The target was a bacterial DUF5615 domain-containing protein, possibly a single domain of it.

Target sequence: MRVLFDQGTPAPLREHLPGCEVRTAFEMGWSRLKNGELLAMADHDFDVLVTTDQNLRYQQNLTGRKTALLILPTTSWPRLRSRVADIAAALGGMKAGDYLELP

Starting nanobody, numbered sequentially along the chain: QVQLQESGGGLVQAGGSLRLSCAASGRTFLVPSMGWFRQAPGKEREFVAAVELRSGSTYYADSVKGRFTISRDNAKNTVFLQMNSLKPEDTAVYYCAGIQRLEGLDNDELYTYWGKGTQVTVSS

A model of the two together, with the target as the first chain:
Amino acid sequence: MRVLFDQGTPAPLREHLPGCEVRTAFEMGWSRLKNGELLAMADHDFDVLVTTDQNLRYQQNLTGRKTALLILPTTSWPRLRSRVADIAAALGGMKAGDYLELP
Amino acid sequence: QVQLQESGGGLVQAGGSLRLSCAASGRTFLVPSMGWFRQAPGKEREFVAAVELRSGSTYYADSVKGRFTISRDNAKNTVFLQMNSLKPEDTAVYYCAGIQRLEGLDNDELYTYWGKGTQVTVSS
């Protein structure tokens, strides 16, 4: 599974996602893209975008998109570290065009 | 991993009412939207109603608009289908289903989680 992290997603999370090939927006040269633009860039190369931008919950821009979207509740790695099992469960079940929010 | 369990089916006379319940358990954050489908013997499964759980936005098949109401109780991880003015044509097995999308909720091929179904029989 090819996974893209936005700038707000803590990089250490990648070490807890076996079976995921993780890239960050920084590694891709996409650090300046807004999340709508980032999702559009990701559509051909990634299966899932992981983001902390909760504004996406108000708009449904996933029609016709292949990259799934996972929204995390916080940018805090210590808080997310206790949730890695839930994050892994979400990623393992996501299909093209899916939308999930971790509470 | 989400499990869905329907209840509230039964036999009712035409013009009567029933209320179906669907309780979700497990990692319920994996189900942002839930719907009801039905299948009568010899017919294809058809969409009945759906709700996006966070917003409460609802969707209905034309055949049930004005008669059926879908609702949710997020504290109990439960979705309800209030069925009023029942007709013999509403006789079917009713399935609760969960989908990992906020749109396309009338397309059963996109649903990931399914209950076992509950029988509704409307006698004339």

All structures and binding effects here are computed predictions, not experimental measurements.

## Mutant 1

Alanine went in place of the binder's Gln100, a CDR3 residue that hydrogen-bonded to target Gly93 and Asp98, packed against Asp98 and Leu100, and paired backbones with Tyr99. Against the starting design, predicted binding favored the mutant, which became the current lead. Alanine lost the side-chain hydrogen bonds but kept the packing and backbone pairing, suggesting that a small residue fitted this strand more comfortably.

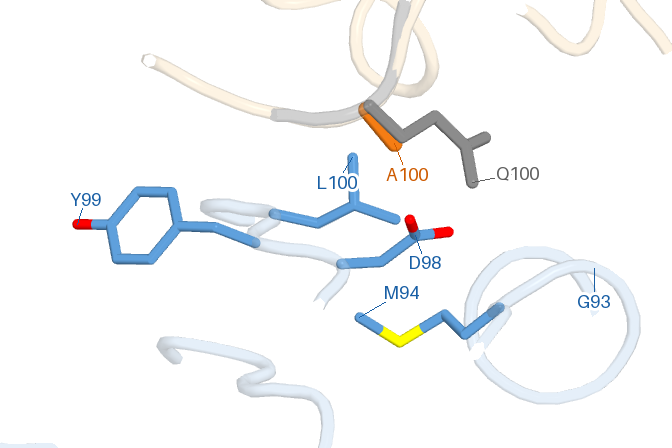
Alanine (orange) in place of Gln100 (gray), with target Gly93, Asp98, Tyr99 and Leu100 in blue. Here and below, any dashes link polar atoms that lie close in one sampled model; some don't hold up in repeat predictions, and the text doesn't count them.

## Mutant 2

Leucine was tried in place of the binder's Ala100, which lay against target Asp98 to Leu100. The substitution made the binder's predicted binding far worse. No reliable complex emerged, perhaps because the branched side chain crowded the paired backbones.

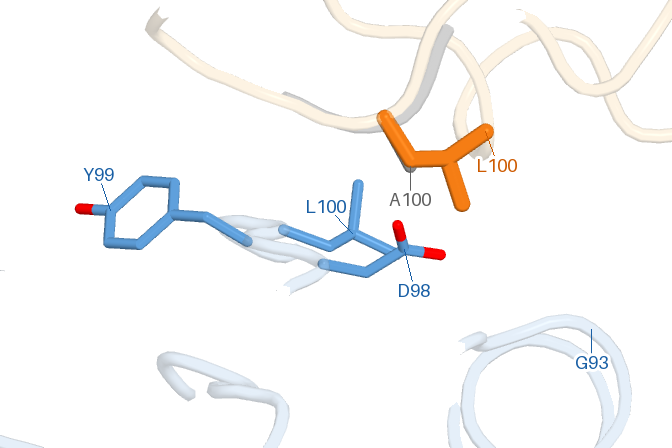
Leucine in place of Ala100, near target Asp98, Tyr99 and Leu100.

## Mutant 3

The binder took tyrosine in place of Phe29 (CDR1) and asparagine in place of Arg54 (CDR2). Phe29 had rested on target Asp86, Leu102 and Pro103, while Arg54 formed a salt bridge with Glu101 near Arg57. For predicted binding, the pair was strongly detrimental. The pose was uncertain, and either the added hydroxyl or the lost charge could have been responsible.

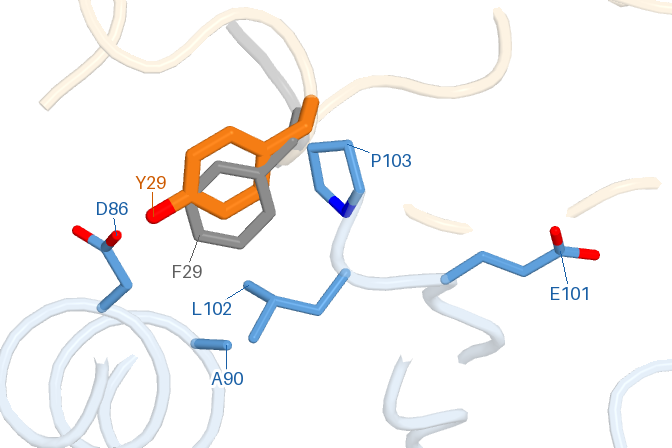
Tyrosine in place of Phe29, near target Asp86, Leu102 and Pro103.

## Mutant 4

Lysine went in place of the binder's Arg54, the partner of target Glu101, and glutamate in place of Asp106, a CDR3 residue without steady target contact. Together they improved predicted binding, and both entered the current lead. Lys54 kept the salt bridge, still near target Arg57, and Glu106 made no lasting contact. Binder Phe29 also reached target Ala90, but the contacts did not show which substitution helped.

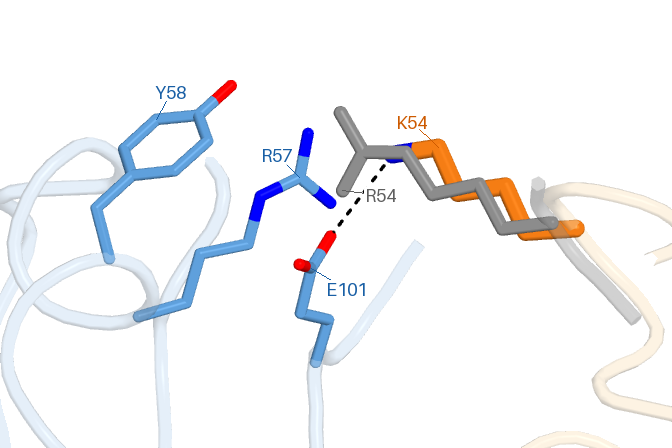
Lysine in place of Arg54, near target Arg57 and Glu101.

## Mutant 5

Tryptophan was put in place of the binder's Leu30, which packed from CDR1 against Ala90 in a target helix. Here predicted binding fell. The pose shifted, with Trp30 touching target Leu70, Asp86, Ala90 and Leu100 through Pro103, and pairing backbones with Glu101. Binder Phe29 lost target Asp86, Ala90 and Leu102, so the large ring may have gained its contacts at its neighbor's expense.

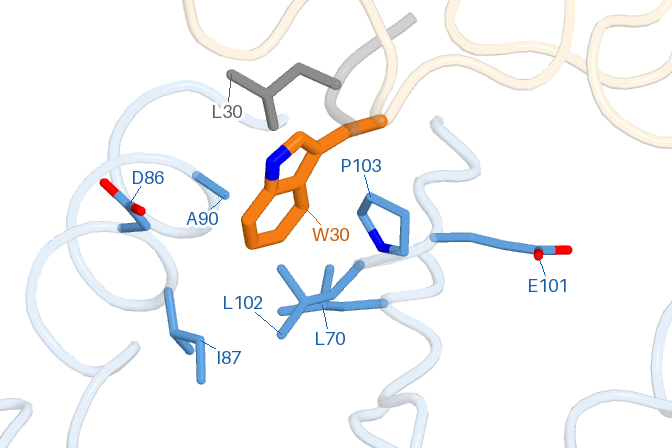
Tryptophan in place of Leu30, near target Leu70, Ala90 and Leu102, with the old binder laid onto the new pose.

## Mutant 6

The binder received aspartate in place of Glu52 (CDR2) and threonine in place of Glu103 (CDR3). Neither glutamate touched the target steadily in the current lead. As a result of the pair, much predicted affinity was lost. The new residues made no steady contact either, leaving the drop unexplained.

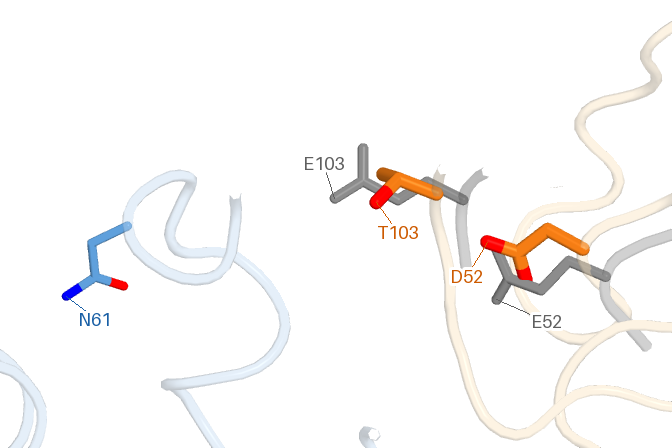
Threonine in place of Glu103 and aspartate in place of Glu52, with target Asn61.

## Mutant 7

Methionine went in place of the binder's Glu103, which lacked a steady partner, and histidine in place of Tyr111, a CDR3 residue that grazed target Lys95. In predicted binding, the current lead held a large advantage. The mutant had no dependable pose, and the two effects could not be separated.

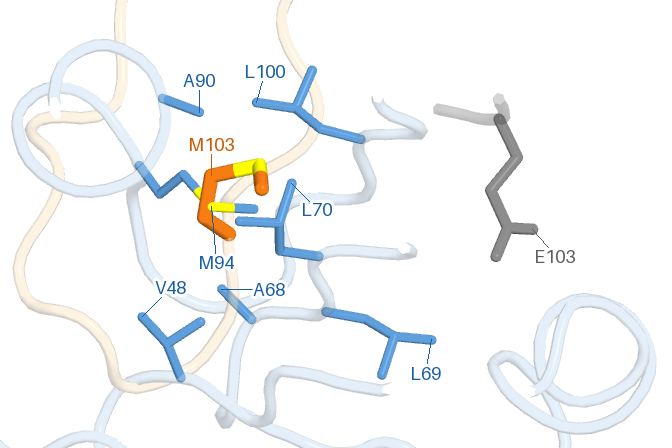
Methionine in place of Glu103, with the mutant laid onto the earlier pose and target Leu70, Ala90 and Leu100 drawn.

## Mutant 8

Aspartate in place of the binder's Glu52, which had no lasting target contact, was tried alone. It made the binder's predicted binding worse. Asp52 gained a salt bridge with target Arg57, and binder Glu103 touched Thr63, but Phe29 lost target Ala90 and Thr112 lost its hydrogen bond to target Lys95. Engaging the shorter acid may have disturbed the fit elsewhere.

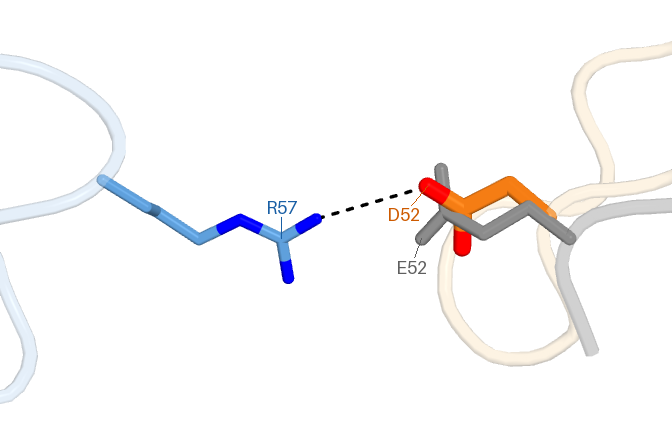
Aspartate in place of Glu52, near target Arg57.

## Mutant 9

The binder's CDR3 took tyrosine in place of Arg101 and aspartate in place of the unpartnered Glu103. Arg101 had gripped a target loop, hydrogen-bonding to the Ala96 backbone, lying against Gly97 and forming a salt bridge with Asp98. For modelled binding, the combination was highly detrimental. No trustworthy pose was found; losing the positive charge opposite Asp98 was a plausible but unisolated cause.

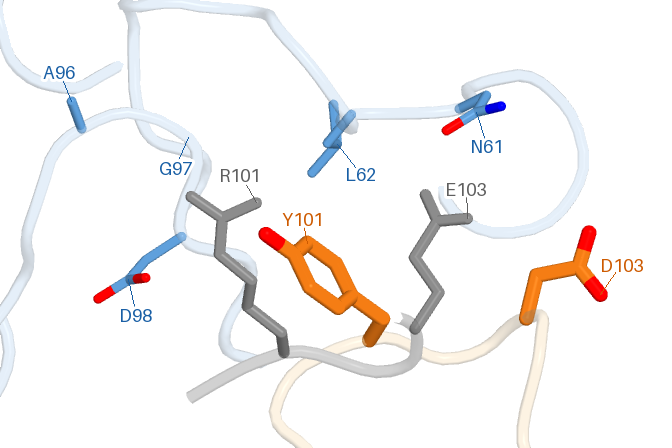
Tyrosine in place of Arg101 and aspartate in place of Glu103, with target Asn61, Ala96, Gly97 and Asp98.

## Mutant 10

Arginine was placed on the binder in place of Tyr111, which only brushed target Lys95. This substitution greatly worsened predicted binding. The complex could not be modelled reliably. Repulsion from Lys95 was possible, but histidine had also featured in a large drop, so tyrosine may instead have supported the shape of CDR3.

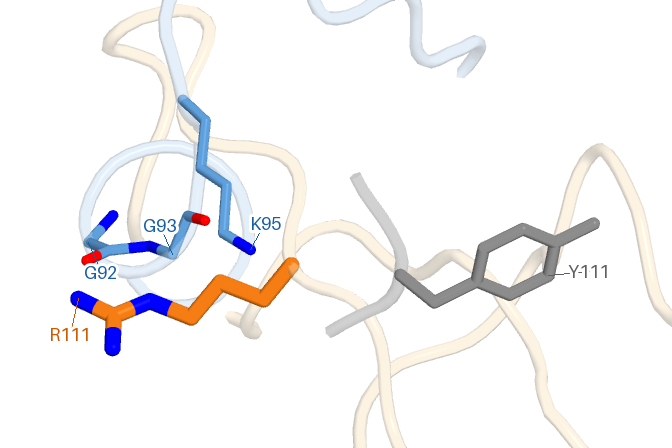
Arginine in place of Tyr111, near target Gly93 and Lys95, with the mutant laid onto the earlier pose.

## Mutant 11

Tyrosine went in place of the binder's Arg101, the partner of target Asp98, and proline in place of its Leu102, which rested on target Tyr99. Here predicted binding fell sharply. The pose was unresolved. Besides the missing salt bridge, proline's constrained backbone might have distorted CDR3.

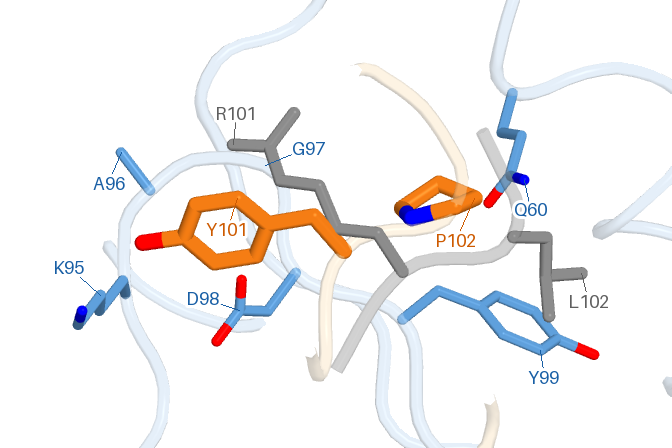
Tyrosine in place of Arg101 and proline in place of Leu102, near target Asp98 and Tyr99, with the mutant laid onto the earlier pose.

## Mutant 12

The binder carried asparagine in place of Lys54, which paired with target Glu101, and leucine in place of Ala100, which adjoined target Tyr99. As a result, a large share of predicted affinity was lost. No convincing pose emerged, as with leucine alone, so asparagine's contribution was unclear.

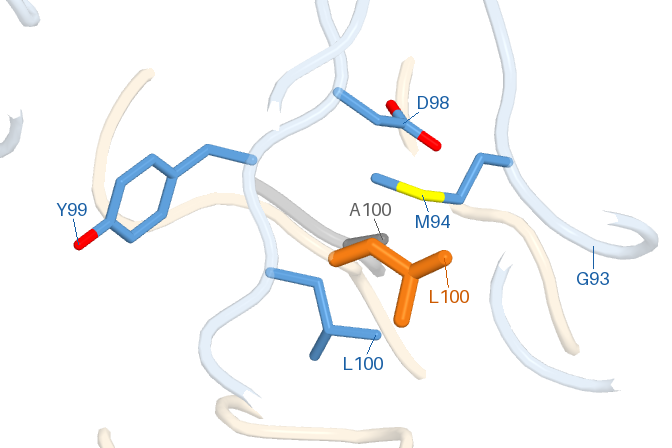
Leucine in place of Ala100, near target Gly93, Asp98, Tyr99 and Leu100.

## Mutant 13

Tryptophan went in place of the binder's Arg27 (CDR1), and tyrosine in place of its Arg101. Arg27 had formed a salt bridge with target Asp86 and touched Ala89, while Arg101 paired with Asp98. The predicted advantage lay heavily with the current lead. Placement was uncertain, plausibly because neither aromatic residue could complement a target aspartate's charge.

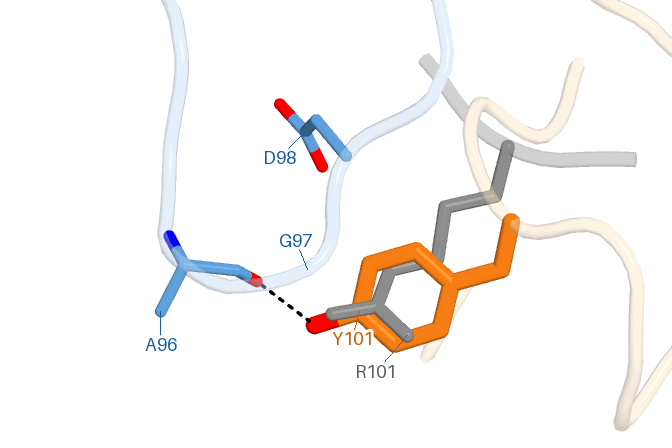
Tyrosine in place of Arg101, near target Ala96, Gly97 and Asp98.

## Mutant 14

Asparagine in place of the binder's Lys54, which bridged to target Glu101 near Arg57, was tried by itself. It made the binder's predicted binding much worse. Asn54 merely skimmed Arg57, the salt bridge vanished, and binder Phe29 lost target Ala90. Reaching Glu101 with a positive charge apparently outweighed any repulsion from Arg57.

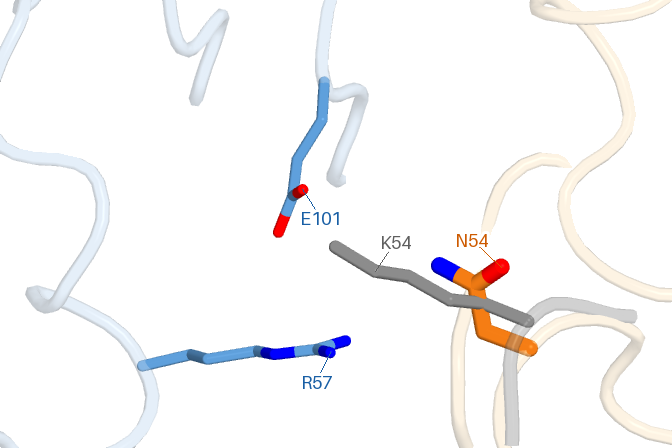
Asparagine in place of Lys54, near target Arg57 and Glu101.

## Mutant 15

Glycine was put in place of the binder's Leu30, which lay against target Ala90. For predicted binding, this was detrimental. The pose moved and Gly30 paired backbones with target Glu101. Despite some new packing elsewhere, binder Arg27 lost target Ala89, and Phe29 lost Asp86 and Ala90. Since tryptophan had also shifted the pose, leucine's intermediate size probably kept CDR1 seated on the helix.

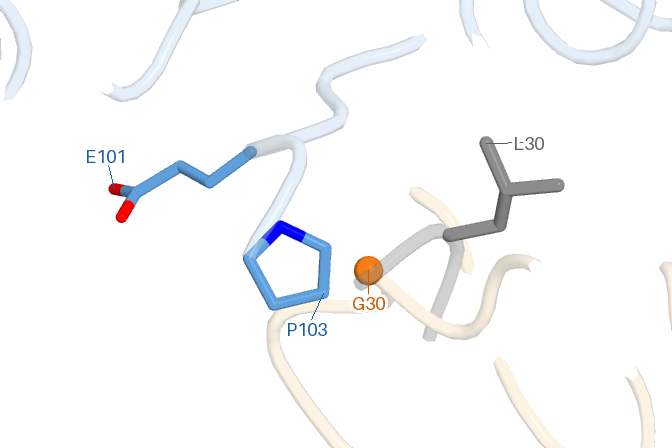
Glycine in place of Leu30, near target Glu101 and Pro103, with the old binder laid onto the new pose.

## Mutant 16

The binder's CDR3 took threonine in place of Glu103, which had no steady contact, and aspartate in place of Thr112, which hydrogen-bonded to target Lys95. The pair improved predicted binding, and both joined the current lead. Asp112 formed a salt bridge with Lys95, although it sat near target Asp98. Thr103 grazed target Thr63, and binder Lys54 now packed against Arg57. The new charge pair was a plausible reason, though neither substitution was tried alone.

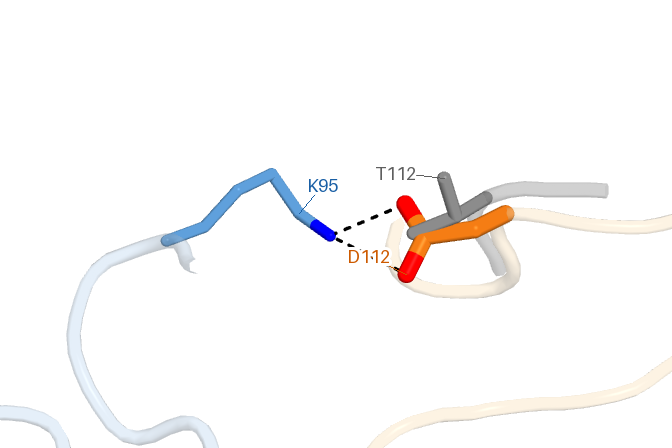
Aspartate in place of Thr112, near target Lys95.

## Mutant 17

Aspartate went in place of the binder's Lys54, which contacted target Arg57 and Glu101, and glutamine in place of Ala100, which lay along target Asp98 to Leu100. Here predicted binding dropped steeply. No reliable pose remained. An acid facing Glu101 and renewed bulk at position 100 could each have contributed.

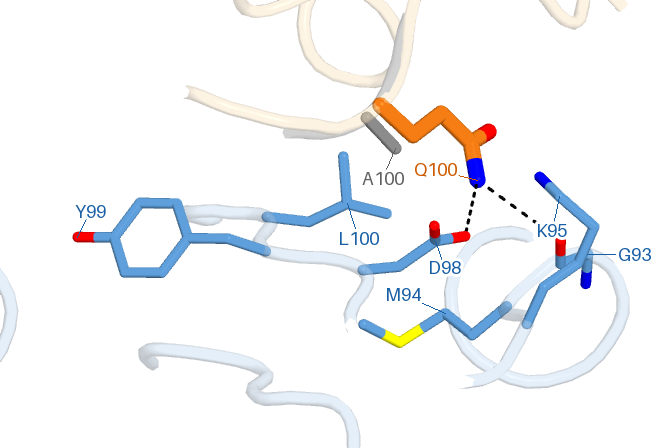
Glutamine in place of Ala100, near target Gly93, Asp98, Tyr99 and Leu100.

## What the predictions favored

Mutant 16 was the best design, carrying Lys54, Ala100, Thr103, Glu106 and Asp112. Its modelled interface was confident, and its predicted binding was far better than the starting design's.

Final sequence: QVQLQESGGGLVQAGGSLRLSCAASGRTFLVPSMGWFRQAPGKEREFVAAVELKSGSTYYADSVKGRFTISRDNAKNTVFLQMNSLKPEDTAVYYCAGIARLTGLENDELYDYWGKGTQVTVSS

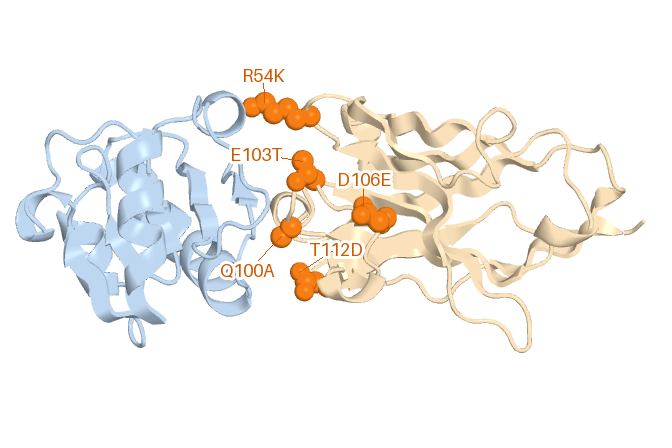
The final complex, with the target pale blue, the binder pale orange and side chains differing from the start as orange spheres.

The predictions favored a small side chain at binder position 100, where the backbone paired with target Tyr99, and a long positive one at 54, facing target Glu101. In CDR1 they favored medium-sized, hydrophobic Leu30 against target Ala90, with Phe29 resting on Asp86, Ala90, Leu102 and Pro103. Binder Pro32 and Leu102 added packing against target Leu100 and Tyr99, respectively.

Complementary charges completed the modelled interface: binder Arg27 with target Asp86, Arg101 with Asp98, Asp112 with Lys95 and, in the final design, Glu52 with Arg57. Positions 27, 29, 101, 102 and 112 changed only in combinations, so their individual preferences remained tentative.

The predictions disfavored bulk at binder position 100, losing the positive charge at 54, very large or very small residues at 30, shortening Glu52 and putting arginine at 111. New contacts did not make a design better when they came with CDR1 losing part of its hold on the target helix.